The target is the bacterial toxin HigB-1.

Target sequence: MRFVIVSKKSLALYTELKGAERYPPGIVDAFFDAIAMIDAIQDDKELLAFRGYHFEKLKGKLKAFHSLRLNKQYRLLVKLLEDGEGKYFEIADIDDYH

Starting nanobody, numbered sequentially along the chain: DVQLVESGGGLVQAGGSLRLSCAASGFTFSNSLMYWGRQAPGKGREWVSGINPGGSRTAYASSVKGRFTISRDNAKNTLYLQMNNLKPEDTALYYCVKITYRLTDGGRLISSKYYWGQGTQVTVSS

Predicted structure:
């Protein structure tokens, strides 16, 4: 599916590997795996088949977001949006949810 | 035409070493973020290591950190992966990846495309 990256931190990590050292082991590899999977799928419902990501819509102040779990402590925040070309993901921050 | 051709795979015993190469053509290699991925039998694709265009930043999956070293030679348009202390769980098809992207004037990423090599098989026996 199409995606865009709007977070400065996520963009710098994706394009330059900048800031990779600030995350614990396993987070940077999970981030790249998640984005490669978003690129490879044809529809957002396919994410539900990848149970390790726990693709879900968030509640409360983050209700505009969905998340893809990177590990027990970190998740990738995304928005699922639509334009005239169809659905796409807006990739935001890696979030510490503990 | 982007071309990525991996080589250097083979059969090796646990504790052994291999050096993978990826010959790149059809794009400006020195301007590209490159990474290595792998796919074990019956498993999904896994990011292994990445290196920025200049080679000054590297990052590694936790499963390979301390054992694998990514490098690049921008004069030869070649990406490398030195794999030391190989384990049976490292058995996989290894492939290099080029990411192409476009940015807006405001620095937002608005499109991205992945280019995958055909892969080179690494088999680690116990």
């Amino acid at each position: 599916m199409r995606f865009v990256i709007v977070s400065k931190k996520s963009l710098a990590l994706y394009t330059e590997l900048k800031g990779a050292e600030r995350y614990p082991p396993g987070i940077v590899d999970a981030f790249f795996d998640a984005i490669a999977m978003i690129d490879a799928i044809q529809d957002d419902k396919e994410l539900l088949a990848f149970r390790g990501y726990h693709f879900e819509k968030l509640k409360g102040k983050l209700k505009a977001f969905h998340s893809l779990r990177l590990n027990k402590q970190y998740r990738l925040l995304v928005k699922l949006l639509e334009d005239g070309e169809g659905k796409y993901f807006e990739i935001a921050d890696i979030d510490d949810y503990h | 035409d982007v071309q990525l051709v991996e080589s250097g795979g083979g059969l090796v015993q646990a504790g052994g070493s291999l050096r993978l190469s990826c010959a790149a053509s059809g794009f400006t290699f020195s301007n590209s973020l490159m990474y290595w991925g792998r796919q074990a039998p019956g498993k999904g694709r896994e990011w292994v290591s990445g290196i920025n265009p200049g080679g000054s930043r590297t990052a590694y999956a936790s499963s390979v950190k301390g054992r694998f070293t990514i490098s690049r030679d921008n004069a030869k348009n070649t990406l490398y992966l030195q794999m030391n202390n190989l384990k049976p769980e490292d058995t996989a098809l290894y492939y290099c990846v080029k990411i192409t992207y476009r940015l807006t004037d405001g620095g937002r990423l608005i499109s991205s495309k992945y280019y995958w090599g055909q892969g080179t098989q690494v088999t680690v026996s116990s």

All structures and binding changes here are computed predictions, not laboratory measurements.

## Mutant 1

Is the binder improved by S to M at position 112?

Result: It appears not; predicted binding worsens sharply. In the template (the best design so far), S112 in CDR3 rests against target F3 and hydrogen-bonds to target Y14. The mutant cannot be placed reliably, perhaps because methionine is too long for this space.

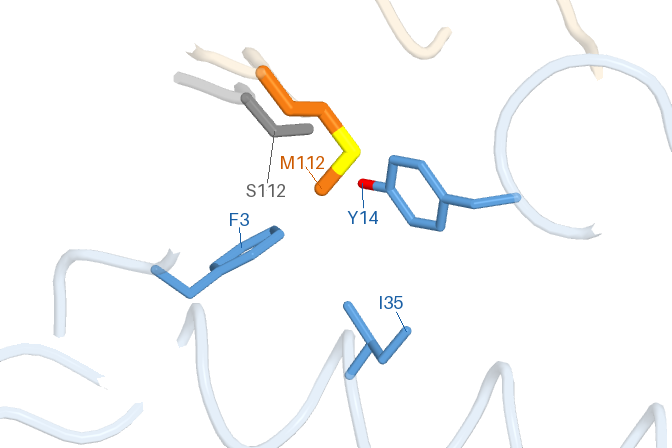
S to M at position 112, overlaid on the template's pose near target F3, Y14 and I35, with the old side chain gray, the new one orange and target residues blue. These views use one predicted model apiece and draw its polar contacts as dashes; the discussion ignores those that don't recur across predictions.

## Mutant 2

Do G to R at position 50, I to L at 110 and S to T at 111 improve or spoil binding?

Result: They are predicted to spoil it badly. R50 in CDR2 reaches target L17 and F32, while binder Y35 and W47 lose F32. Positions 110 and 111 remain marginal contacts. A bulky, charged arginine may disrupt this hydrophobic patch, though it is not tested alone.

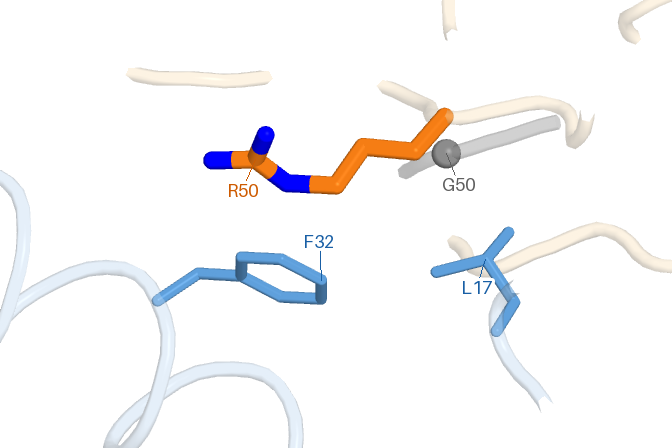
G to R at position 50, with target L17 and F32.

## Mutant 3

Could R to G at position 57 give a tighter hold on the target?

Result: No, a much looser hold is predicted. R57 in CDR2 lies along target L17 and K18. Glycine removes that side chain and no dependable binding position emerges, suggesting that arginine helps anchor the loop.

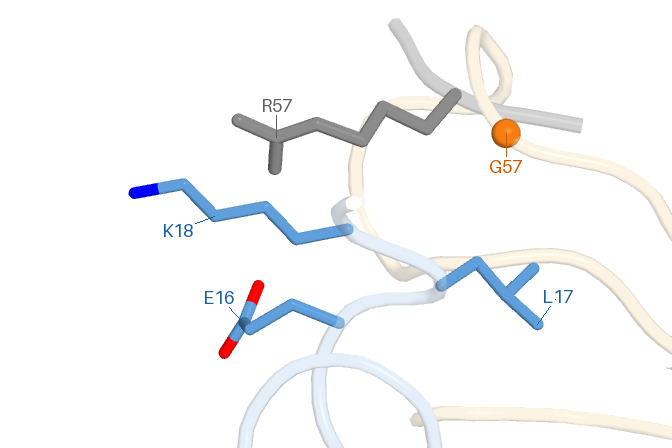
R to G at position 57, with target E16, L17 and K18.

## Mutant 4

How does S to G at position 111 compare with the template?

Result: It probably outperforms the template, and replaces it. S111 only grazes target F3, and glycine makes no lasting contact. Binder I110 gains target V4, while L109 loses F3. Glycine's backbone freedom may let CDR3 settle more comfortably.

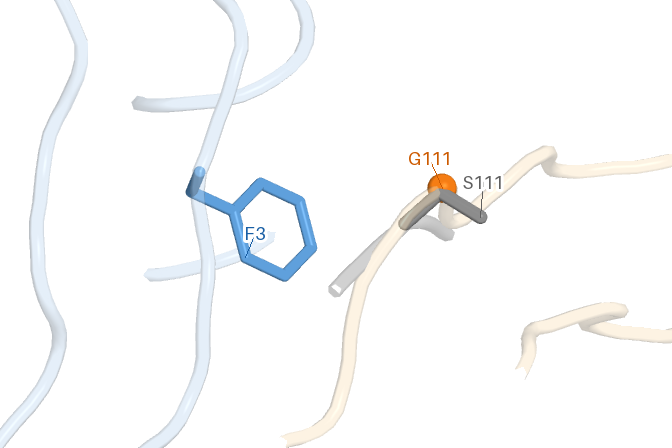
S to G at position 111, with target F3.

## Mutant 5

Is the binder improved by P to L at position 53, I to M at 99 and L to V at 103?

Result: It appears not; predicted binding falls steeply. Position 53 stays peripheral and M99 keeps target Y14, but V103 loses target L11. Valine may be too short, although any of these substitutions could contribute.

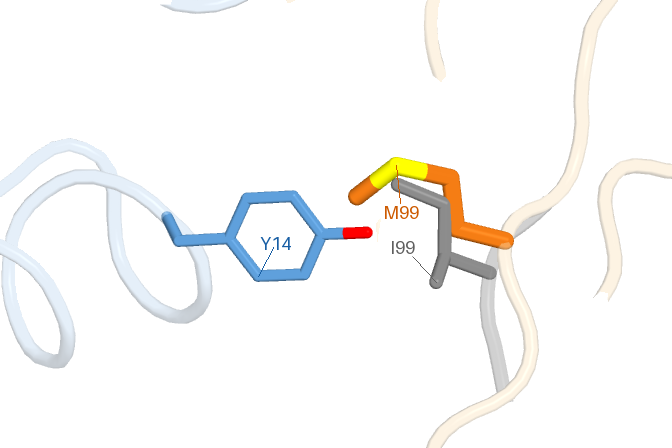
I to M at position 99, with target Y14.

## Mutant 6

Do L to F at position 103, R to I at 108, I to V at 110 and S to A at 112 help or harm binding?

Result: They are predicted to help, and all enter the template. In CDR3, F103 keeps target L11, V110 keeps V4, and A112 contacts Y14 where serine met F3. I108 gives up arginine's salt bridge to target E90 and only brushes I5 and V6. Nonpolar side chains plausibly suit this largely hydrophobic surface, but no single substitution can take the credit.

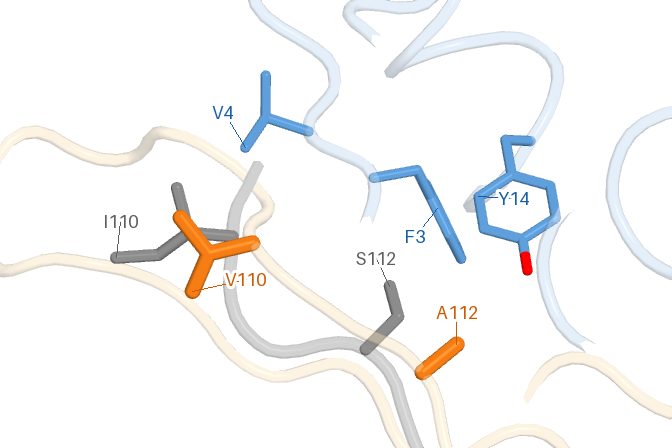
S to A at position 112 and I to V at 110, with target F3, V4 and Y14.

## Mutant 7

Could N to D at position 31, S to Y at 32 and G to A at 54 tighten the hold?

Result: Yes, a tighter hold is predicted, making this the template. These CDR1 and CDR2 positions have no persistent target contact before or after. Binder I108 gains target V6, while I99, Y101 and A112 each give up an interaction. The contacts do not explain the improvement.

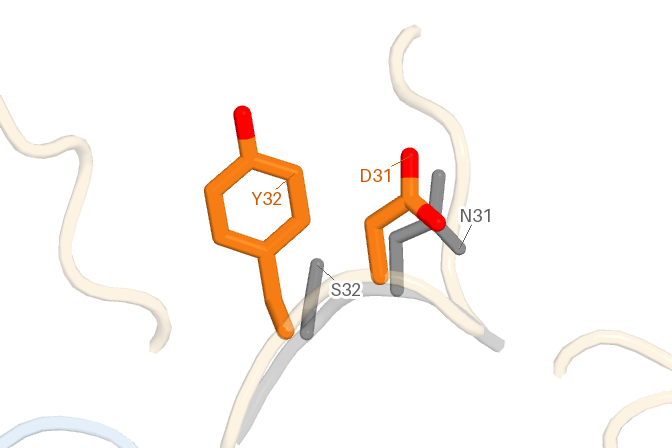
N to D at position 31 and S to Y at 32, with no target residue near enough to draw.

## Mutant 8

How does A to F at position 59 compare with the template?

Result: It probably underperforms by a wide margin. A59 in CDR2 fits against target L17 and V28. Phenylalanine also reaches D29 and F32, but binder L33 loses F32, P53 loses E16, and W47's backbone hydrogen bond to target D33 gives way to other contacts with that residue. The ring likely crowds its neighbours.

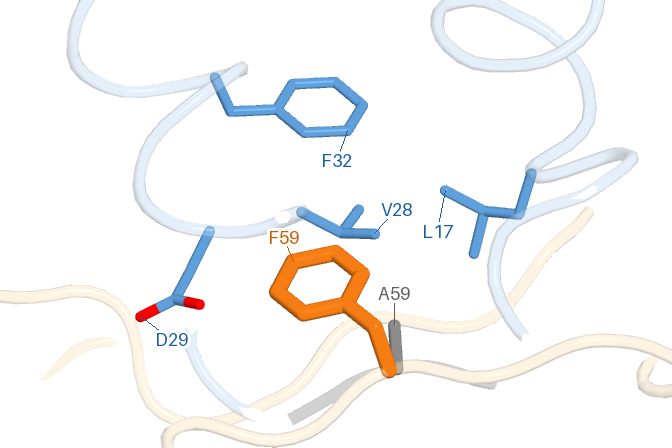
A to F at position 59, with target L17, V28, D29 and F32.

## Mutant 9

Is the binder improved by R to Y at position 57, I to L at 99 and Y to K at 101?

Result: It appears not; predicted binding is far weaker, with no trustworthy placement. Template R57 now forms a salt bridge with target E16, which tyrosine cannot replace. Lysine also puts a charge where binder Y101's ring covers target Y14 and T15, beside I99. The individual effects cannot be separated.

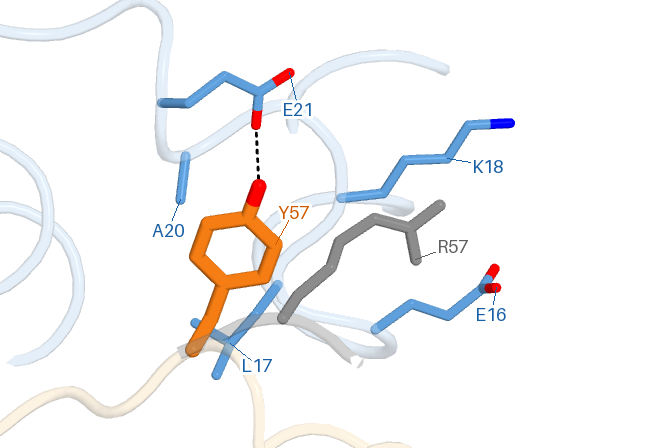
R to Y at position 57, with target E16, L17, K18, A20 and E21.

## Mutant 10

Does Y to I at position 114 tend to improve or spoil binding?

Result: It tends to spoil it in the prediction. I114 in CDR3 keeps target A36 and D39, adding I35 and a backbone hydrogen bond to D39. However, tyrosine's hydrogen bond to target Y14 disappears, as does binder Y101's contact with Y14. The new interactions apparently do not compensate.

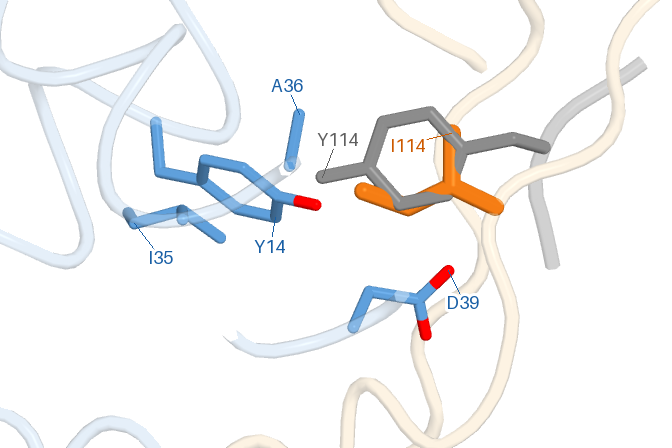
Y to I at position 114, with target Y14, I35, A36 and D39.

## Mutant 11

Could R to H at position 57, T to K at 58, I to V at 99 and Y to M at 101 strengthen the grip?

Result: No, the predicted grip is far looser, and the binder's position is uncertain. Histidine, short and mostly neutral, is a poor substitute for arginine's pairing with target E16. Binder T58 only skims target L17, but the changes at 99 and 101 may also disturb packing around target Y14.

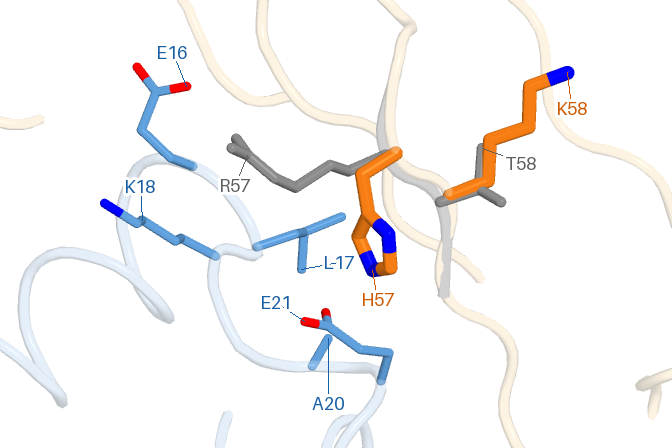
R to H at position 57 and T to K at 58, overlaid on the template's pose near target E16, L17, K18, A20 and E21.

## Mutant 12

How does I to L at position 99, alone, compare with the template?

Result: It probably underperforms. Both CDR3 side chains touch target Y14, but in the mutant, binder L109 loses target F3. Since the two are the same size, isoleucine's branching next to the backbone may matter to the loop's shape.

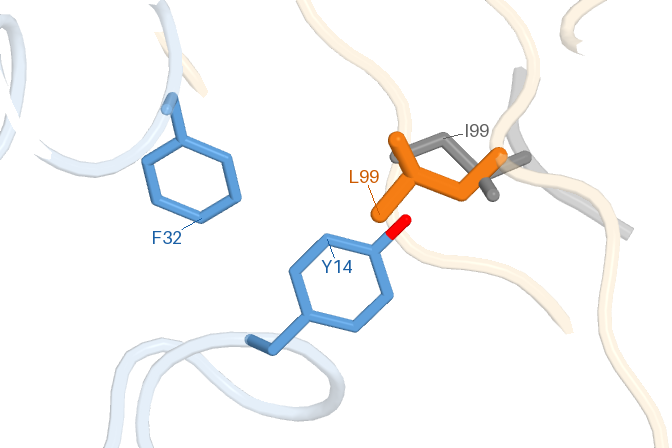
I to L at position 99, with target Y14 and F32.

## Mutant 13

Is the binder improved by L to K at position 33, P to A at 53 and I to E at 99?

Result: It appears not; predicted binding drops heavily, and no convincing complex forms. In the template, L33 in CDR1 nestles among target T15, E16, L17 and F32, while P53 meets E16 and I99 meets Y14. Burying charges at 33 and 99 is plausibly costly.

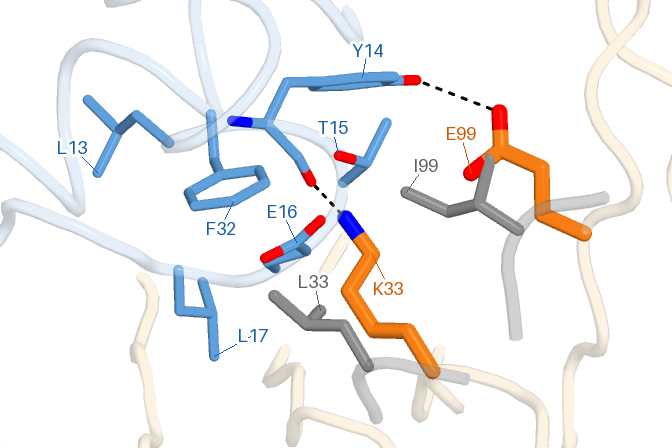
L to K at position 33 and I to E at 99, with target L13, Y14, T15, E16, L17 and F32.

## Mutant 14

Do R to A at position 57, T to L at 58, I to M at 99 and F to S at 103 help or harm binding?

Result: They are predicted to harm it greatly, leaving the docking unresolved. Alanine cannot pair with target E16, and small, polar serine cannot cover target L11 as phenylalanine does. Both are plausible causes, though neither is isolated.

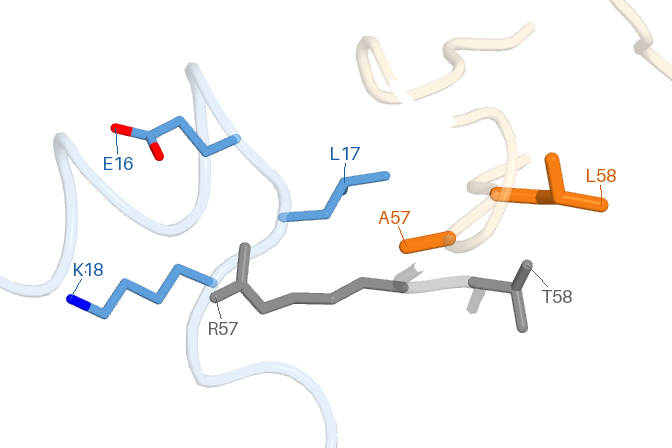
R to A at position 57 and T to L at 58, with target E16, L17 and K18.

## Mutant 15

Could I to V at position 99, Y to F at 101, F to Y at 103 and Y to R at 114 give a tighter hold?

Result: No, the modelled hold is much looser. F101 retains target Y14 and T15, but V99 and R114 lose steady contact, and Y103 only grazes target L11 and T15. Binder W47 also loses its hydrogen bond to target D33, suggesting that the disruption spreads beyond CDR3.

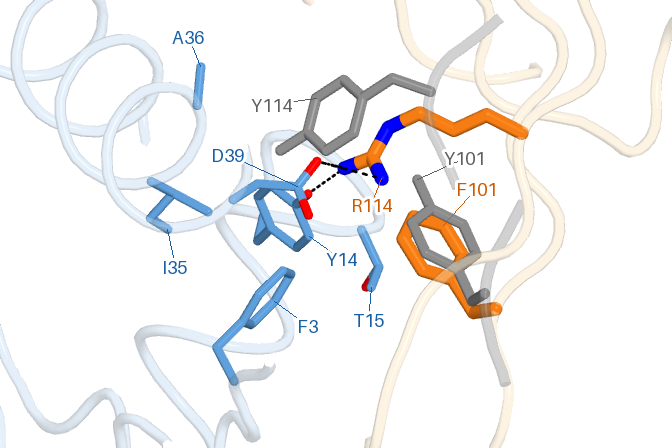
Y to R at position 114 and Y to F at 101, with target F3, Y14, T15, I35, A36 and D39.

## Mutant 16

How does L to Q at position 109 compare with the template?

Result: It probably falls far short. L109 in CDR3 sits among target F3, I5, L11 and Y14, its backbone hydrogen-bonded to that of I5. Glutamine makes only glancing contacts and loses that bond. A polar amide seems ill suited to this hydrophobic pocket.

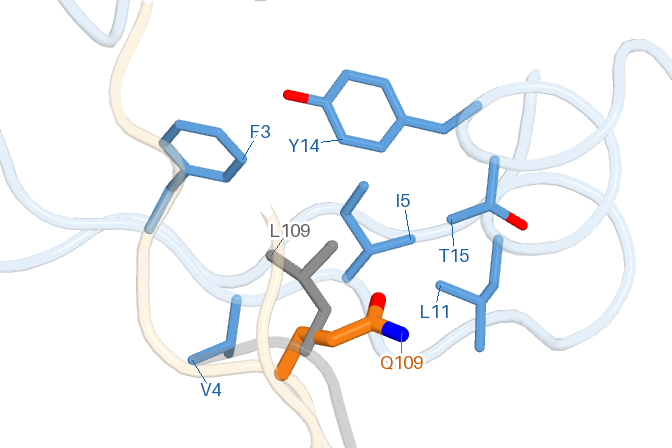
L to Q at position 109, with target F3, V4, I5, L11, Y14 and T15.

## Mutant 17

Is the binder improved by P to G at position 53, R to Y at 57, T to S at 104 and V to I at 110?

Result: It appears not; predicted binding worsens markedly. Y57 keeps target L17 and K18, but both it and G53 lose E16. Binder I110 still meets target V4, and position 104 stays uninvolved. Releasing E16 is a likely contributor.

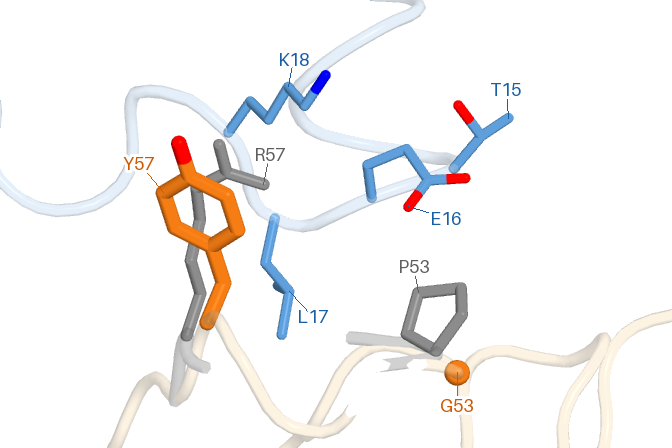
R to Y at position 57 and P to G at 53, with target T15, E16, L17 and K18.

## Mutant 18

Do L to F at position 33, I to V at 51, L to I at 109 and V to T at 110 improve or spoil binding?

Result: They are predicted to spoil it severely, with no credible binding arrangement. Binder I51 is peripheral, but the substitutions reshape both well-surrounded leucines and put a hydroxyl beside target V4. Shape may matter as much as hydrophobicity, though the cause is not isolated.

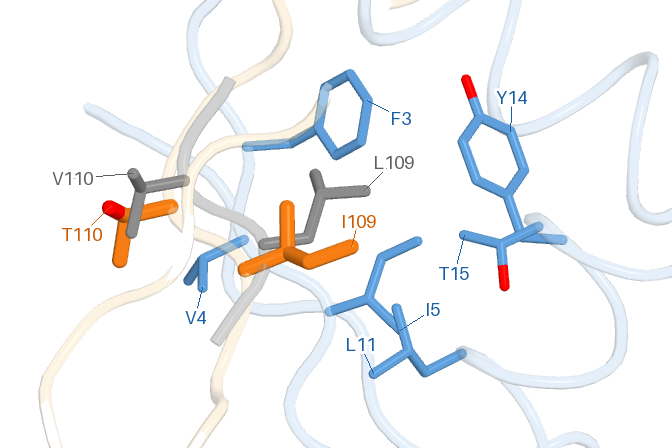
L to I at position 109 and V to T at 110, with target F3, V4, I5, L11, Y14 and T15.

## What the target wants

The best design is mutant 7, which also carries the substitutions of mutants 4 and 6. It is predicted to bind far better than the starting nanobody, with a confidently modelled interface.

Final sequence: DVQLVESGGGLVQAGGSLRLSCAASGFTFSDYLMYWGRQAPGKGREWVSGINPAGSRTAYASSVKGRFTISRDNAKNTLYLQMNNLKPEDTALYYCVKITYRFTDGGILVGAKYYWGQGTQVTVSS

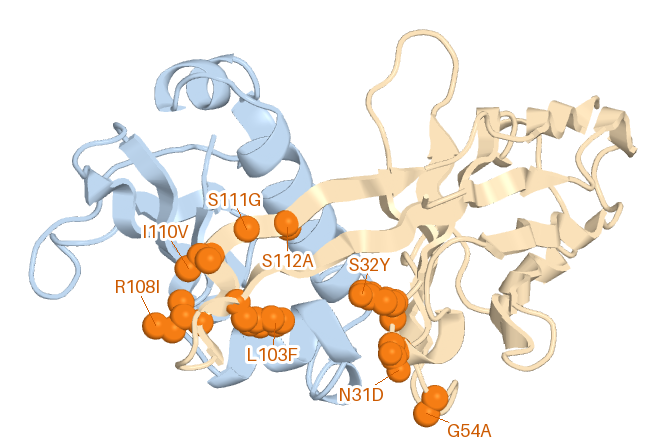
The final complex, with the target pale blue, the binder pale orange and side chains that differ from the start as orange spheres.

The predictions favor a closely fitted, largely hydrophobic CDR3. Leucine at 109 fills the pocket formed by target F3, I5, L11 and Y14, while isoleucine at 99 and tyrosines at 101 and 114 surround Y14. Glycine is favored at 111. Binder F103, I108, V110 and A112 meet target L11, V6, V4 and F3 respectively, but are supported only as a group.

Elsewhere, the predictions favor arginine at 57 for target E16, L17 and K18, and a small side chain at 59. The best design also keeps L33 and framework W47 against target F32, with W47's backbone bonded to target D33.

They argue against bulk at 59 or 112, a polar side chain at 109, and replacing R57, I99 or Y114. Charges at 33, 50 and 99 also look unfavorable, though they are tried only alongside other substitutions.